# Mutations at the interface between a nanobody and a VapC family toxin

The target is a VapC family toxin from a type II toxin-antitoxin system of an unclassified Sphingomonas: MFYLDASAAVAAIAQEVHSEAMWQWLDEHAVDPILCSGWTGTEVASALSIKVRTGAYSMEDRVVAWNNWRRLRDASLADIAVIPEHFETATRFLDRPDLGLRAGDALHIAIAESGGLRLVTFDTQMADAALQLGVPVEAL

The starting binder is a 116-residue nanobody: QVQLVESGGGLVQPGGRLRLSCAASGFTSKLYIIQWYRQSPGTERELVAAIVPDDGSTDYGDSVKGRFTISRDNAKTTVYLEMNSLKPEDTATYYCSAFVKGRNYWGRGTQVTVSS

Modelled complex:
Amino acid sequence: MFYLDASAAVAAIAQEVHSEAMWQWLDEHAVDPILCSGWTGTEVASALSIKVRTGAYSMEDRVVAWNNWRRLRDASLADIAVIPEHFETATRFLDRPDLGLRAGDALHIAIAESGGLRLVTFDTQMADAALQLGVPVEAL
Amino acid sequence: QVQLVESGGGLVQPGGRLRLSCAASGFTSKLYIIQWYRQSPGTERELVAAIVPDDGSTDYGDSVKGRFTISRDNAKTTVYLEMNSLKPEDTATYYCSAFVKGRNYWGRGTQVTVSS
Repeated sequence: MFYLDASAAVAAIAQEVHSEAMWQWLDEHAVDPILCSGWTGTEVASALSIKVRTGAYSMEDRVVAWNNWRRLRDASLADIAVIPEHFETATRFLDRPDLGLRAGDALHIAIAESGGLRLVTFDTQMADAALQLGVPVEAL
Repeated sequence: QVQLVESGGGLVQPGGRLRLSCAASGFTSKLYIIQWYRQSPGTERELVAAIVPDDGSTDYGDSVKGRFTISRDNAKTTVYLEMNSLKPEDTATYYCSAFVKGRNYWGRGTQVTVSS
């Protein structure tokens, strides 16, 4: 079973440098359980907001992209609930400054760890940290 | 290359019905979503209905639930929008859209006018 972080989710719904690889991966795993969380969704919303602020998207482009995310999530992804224990675990991961994790990245790794899920991310720093923490990472 | 051709728009009286068609081709991925959007002058585009061809799941905008039905043919090459109990508020240009590989492709649109 797989868990998507924000970088993977955004690659699936927008034109990003990793989008071709992400679509190929999704096609190859169409029958496999793929999970996201409310945190993934929040970060997708943030990424789309940034695209409007930087001029890459119009307001209309953002509405369409958000609808595309909702359709992908509802049709192809399952939701894993974010619980208080995930925050506690993420905090413990952040006790290791050598990992270079930000709080949001640590939360993704904690969610993946709690569910025994394989992390799907294009963020190389998060991927390296997850592997050092014993969380498996999908090769993309 | 992805191509979308809408048809079936026209003038209809309130309470009437129309069937819109979207002929869709050129997909290079199994992951794609076909959608109907509509837009009236001076407003933003509004999602009307969506269908995921893989499992056939559907979704509808709140303003059209219970009145509109999205469907596809067995070959998955044509998507239909059955519009019943039409209201003047449904007057808009209706666009077929395909979301594939992170990109939305758009048809030219077909006009639906609901008027006495």

All structures and binding effects described here are computed predictions, not measurements. Residues are numbered sequentially along each chain, without an antibody numbering scheme.

The site is mostly helical. On one side, target I13, Q15, W23, L26 and D27 meet the binder's CDR1 and CDR3 loops. On the other, a helical stretch from target E60 to A75 faces all three CDRs and part of the framework. Each round mutates the template, meaning the best design so far, and is compared with it. Mutations carry forward only where stated.

## 1. L31->V, D59->Y and N104->V

Together, L31->V in CDR1, D59->Y in CDR2 and N104->V in CDR3 score far below the template. Originally, binder L31 rests against target L26, D59 forms salt bridges with target R70 and R71, and N104 touches target V64 and hydrogen-bonds to N68. The variant cannot be placed reliably. Losing the polar pairings is a plausible cause, but no single mutation can be blamed.

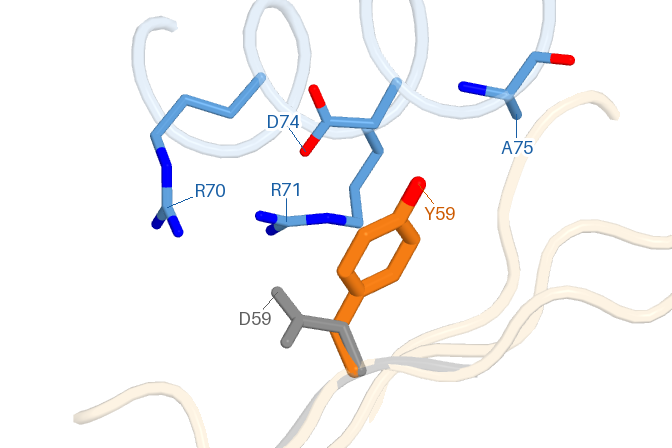
Binder D59->Y, laid onto the template's pose, with the old side chain gray, the new one orange and target R70, R71, D74 and A75 blue. Only one of the repeated predictions is pictured each time, with dashes for its possible hydrogen bonds; the text counts only contacts that most of the models share.

## 2. T58->I

The CDR2 mutation T58->I scores level with the template. Neither side chain makes steady contact with the target, which probably explains the tolerance. Elsewhere, binder K101 loses its backbone hydrogen bond to target Q15 without evident cost.

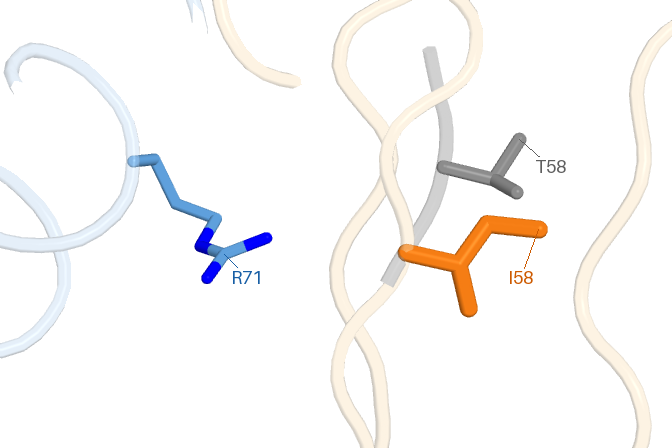
Binder T58->I with target R71.

## 3. A50->E

A50->E, also in CDR2, leaves the score essentially unchanged. Alanine lies against target R71, and glutamate keeps that contact while adding a salt bridge. The cost of removing water from the carboxylate may cancel the attraction, especially as R71 already pairs with binder D59.

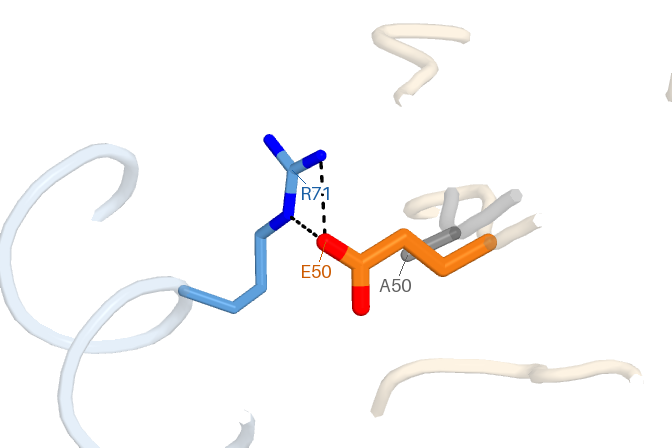
Binder A50->E with target R71.

## 4. G102->L

With G102->L in CDR3, the design scores below the template. Glycine only grazes target A12, I13, A14, Q15 and W23, and the leucine variant has no dependable binding position. A bulky, branched side chain may be hard to accommodate so close to the target.

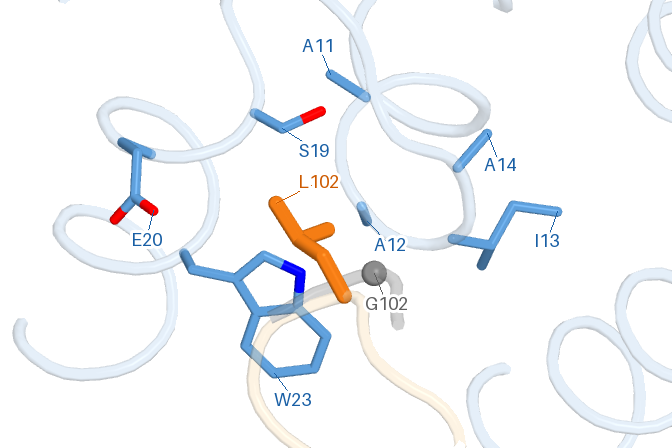
Binder G102->L with target A11, A12, I13, A14, S19, E20 and W23.

## 5. N104->R

N104->R in CDR3 falls far below the template. The compact asparagine contacts target V64 and hydrogen-bonds to N68, whereas arginine leaves the complex uncertain. Its length and charge probably suit this spot poorly.

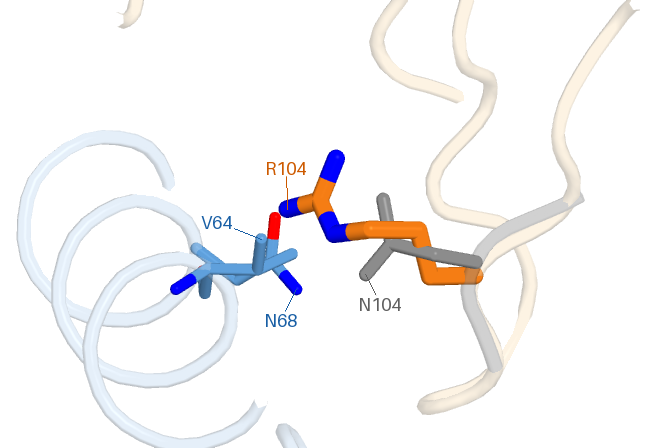
Binder N104->R, laid onto the template's pose, with target V64 and N68.

## 6. D59->E

The variant carrying D59->E scores below the template. Aspartate pairs with target R70 and R71, but with glutamate no reliable arrangement emerges. Since the charge is preserved, the extra methylene may put the carboxylate out of position.

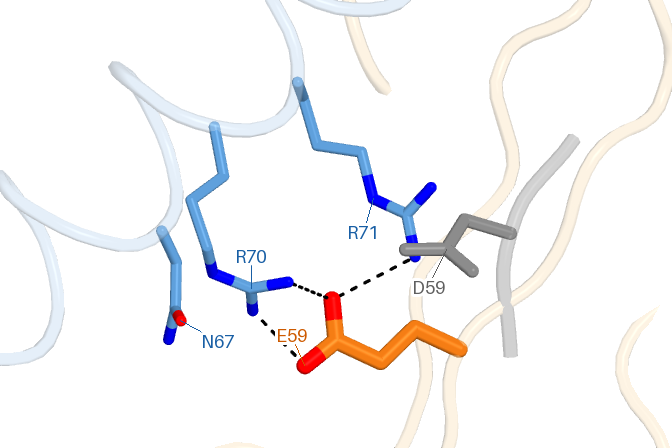
Binder D59->E with target N67, R70 and R71.

## 7. V52->I

V52->I in CDR2 scores about the same as the template. Isoleucine retains valine's contact with target A75 and also reaches R71. However, binder K101 loses its backbone hydrogen bond to target Q15, and binder N104 its contact with target V64, so gains and losses may balance.

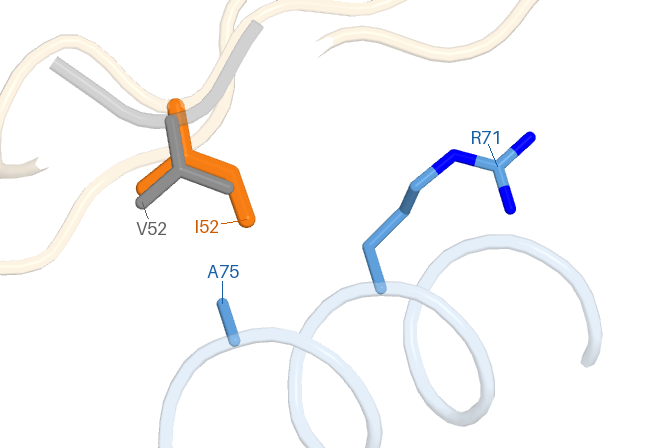
Binder V52->I with target R71 and A75.

## 8. N104->Y

N104->Y puts the design below the template. The model no longer settles on a binding position, so it is unclear whether anything replaces asparagine's contacts with target V64 and N68. Together with the arginine result, this suggests that large side chains fit poorly here, even those able to hydrogen-bond.

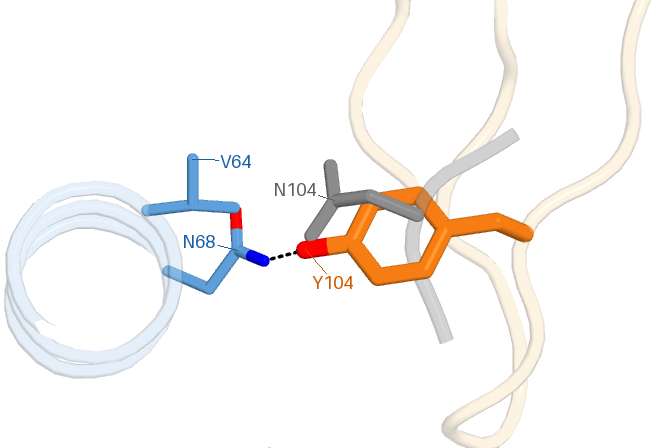
Binder N104->Y with target V64 and N68.

## 9. K101->R

K101->R in CDR3 scores above the template and is carried forward. Arginine preserves the backbone hydrogen bond to target Q15 and the packing against W23, and adds salt bridges to target E20 and D27. Its broad guanidinium group appears to suit this acidic patch, outweighing the lost contact between binder L31 and target L26.

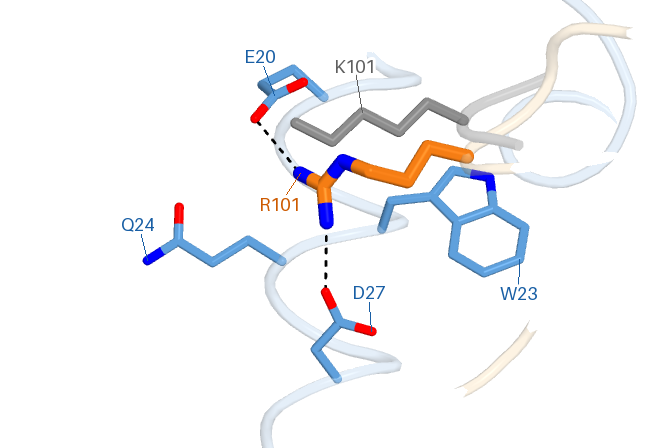
Binder K101->R with target E20, W23, Q24 and D27.

## 10. G102->N

G102->N scores far below the new template. Glycine now makes a backbone hydrogen bond to target Q15, while the asparagine variant cannot be positioned with confidence. As with leucine, crowding is plausible, perhaps compounded by placing an amide among largely nonpolar residues.

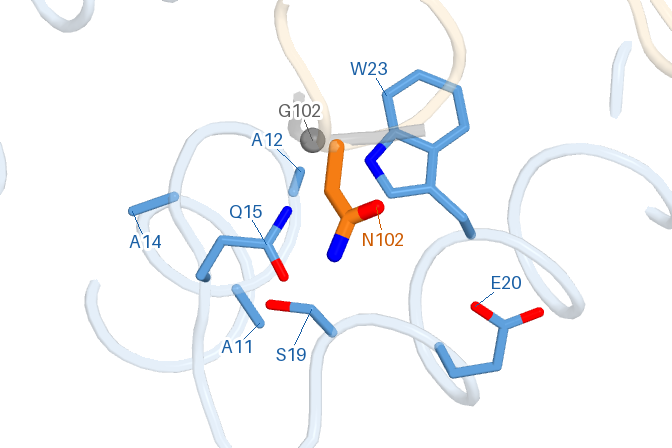
Binder G102->N with target A11, A12, A14, Q15, S19, E20 and W23.

## 11. D59->N

After D59->N, the score drops below the template's. Asparagine still lies against target R71, but the salt bridges to R70 and R71 disappear. Because the shape is nearly unchanged, this points to a need for charge, just as round 6 points to length.

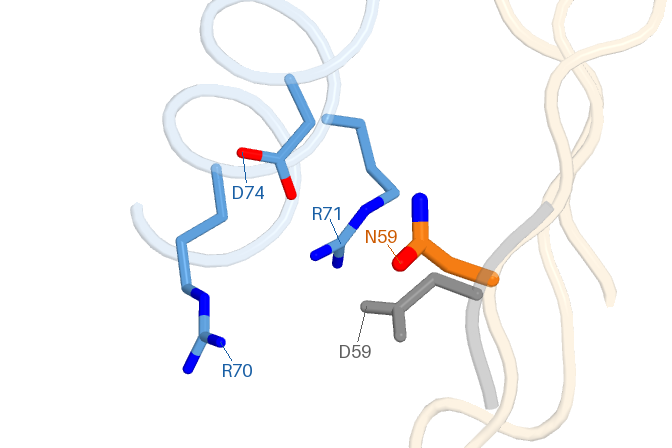
Binder D59->N with target R70, R71 and D74.

## 12. T58->I, R101->K and G102->A

The combination of T58->I, R101->K and G102->A scores above the template and replaces it. Binder position 58 still has no steady contact. The restored K101 stays against target W23 but gives up the salt bridges to E20 and D27. Binder A102 now packs against target I13 and A14, although neither 101 nor 102 keeps its backbone hydrogen bond to Q15 in this model.

This design differs from the neutral round 2 variant only by G102->A, which implicates alanine in the gain. A methyl group seems to fill a space that leucine and asparagine fit poorly.

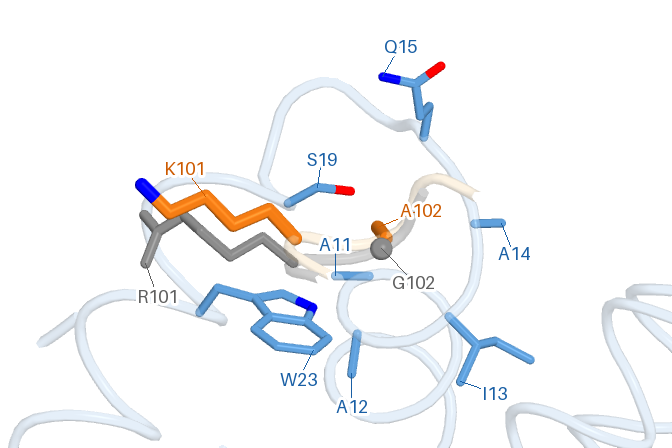
Binder G102->A and R101->K with target A11, A12, I13, A14, Q15, S19 and W23.

## 13. D55->N

D55->N in CDR2 lifts the score above the template's and is retained. Aspartate scarcely reaches target A75, whereas asparagine hydrogen-bonds to its backbone. The likely reason is that an amide can donate a hydrogen bond to a backbone carbonyl, which a carboxylate cannot.

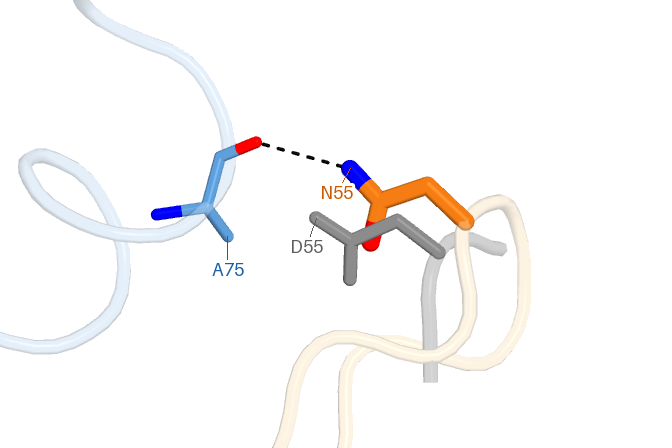
Binder D55->N with target A75.

## 14. F99->H

F99->H in CDR3 scores far below the template. Phenylalanine sits against target I13, W23 and N68. Histidine keeps I13 and N68, even hydrogen-bonding to the latter, but loses W23. Hydrogen bonds from the binder's K30 backbone to target D27 and from binder S57 to target R71 also vanish. The smaller, more polar ring apparently cannot replace phenylalanine's hydrophobic packing.

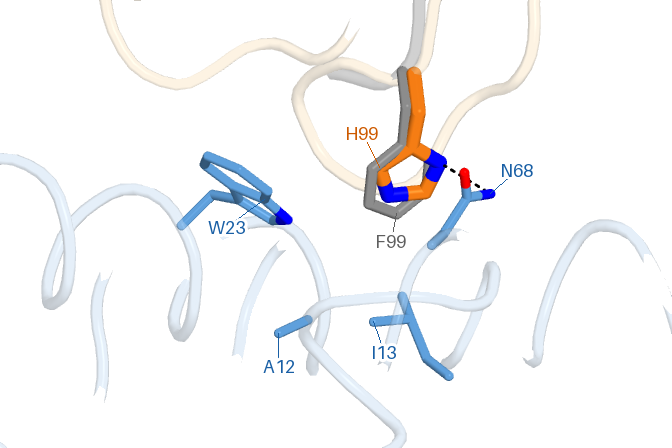
Binder F99->H with target A12, I13, W23 and N68.

## 15. S29->Y, K30->R and F99->H

Combining the CDR1 mutations S29->Y and K30->R with F99->H gives a score far below the template's. In the template, binder S29 and the K30 backbone hydrogen-bond to target D27, and F99 contacts target I13, W23 and N68. The variant yields no trustworthy complex. F99->H alone could account for the decline, so the effect of the CDR1 mutations is unresolved.

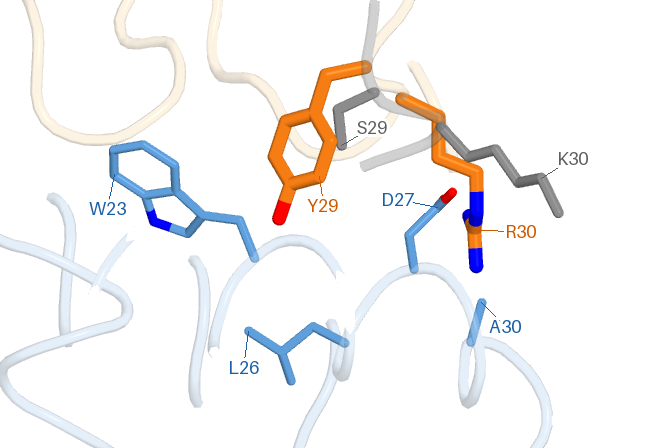
Binder K30->R and S29->Y with target W23, L26, D27 and A30.

## 16. A102->F

A102->F scores below the template. Alanine contacts target I13 and A14, and phenylalanine extends this to Q15, S19, E20 and W23. However, the backbone hydrogen bond to Q15 is lost, as is that between binder K30 and target D27. The ring may gain its contacts by displacing the binder's loops, consistent with a size limit here.

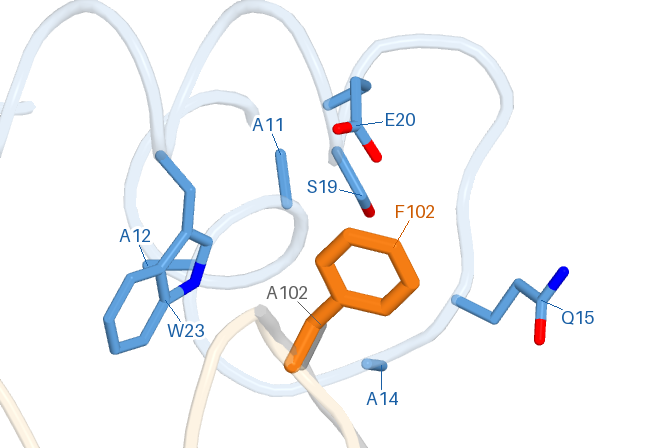
Binder A102->F with target A11, A12, A14, Q15, S19, E20 and W23.

## The resulting design

The best design is that of round 13: QVQLVESGGGLVQPGGRLRLSCAASGFTSKLYIIQWYRQSPGTERELVAAIVPDNGSIDYGDSVKGRFTISRDNAKTTVYLEMNSLKPEDTATYYCSAFVKARNYWGRGTQVTVSS

It differs from the start by D55->N, T58->I and G102->A, scores far above it, and has a confidently predicted interface. In this model, binder K101 and A102 both make backbone hydrogen bonds to target Q15.

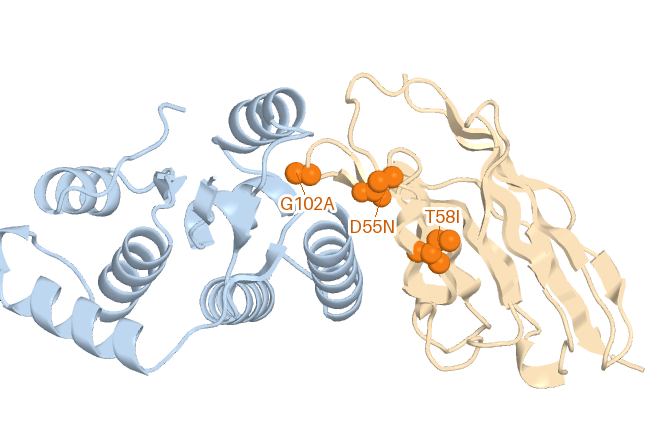
The whole final complex, with the target pale blue, the binder pale orange and the side chains that differ from the start as orange spheres.

## What the target wants from a binder

In CDR3, the predictions favor a hydrophobic ring at 99 against target I13 and W23, a small nonpolar alanine at 102, and a compact amide at 104 to pair with target N68. Position 101 suits a long basic side chain lying against target W23. Arginine scores above lysine beside G102 but is untested beside A102.

In CDR2, they favor aspartate at 59, with the charge and length to meet target R70 and R71, and a neutral hydrogen-bond donor at 55 for the backbone of target A75. Positions 50, 52 and 58 tolerate the mutations tried, without gain on their own. CDR1 hydrogen-bonds to target D27, and framework Y37, R45, L47 and W106 cover target E60, V64 and N67, though no round tests these contacts in isolation.

The predictions disfavor side chains larger than alanine at 102, bulky ones at 104, histidine at 99, and lengthening or neutralizing binder D59. Added contacts alone do not ensure better predicted binding, particularly when existing hydrogen bonds are lost in exchange.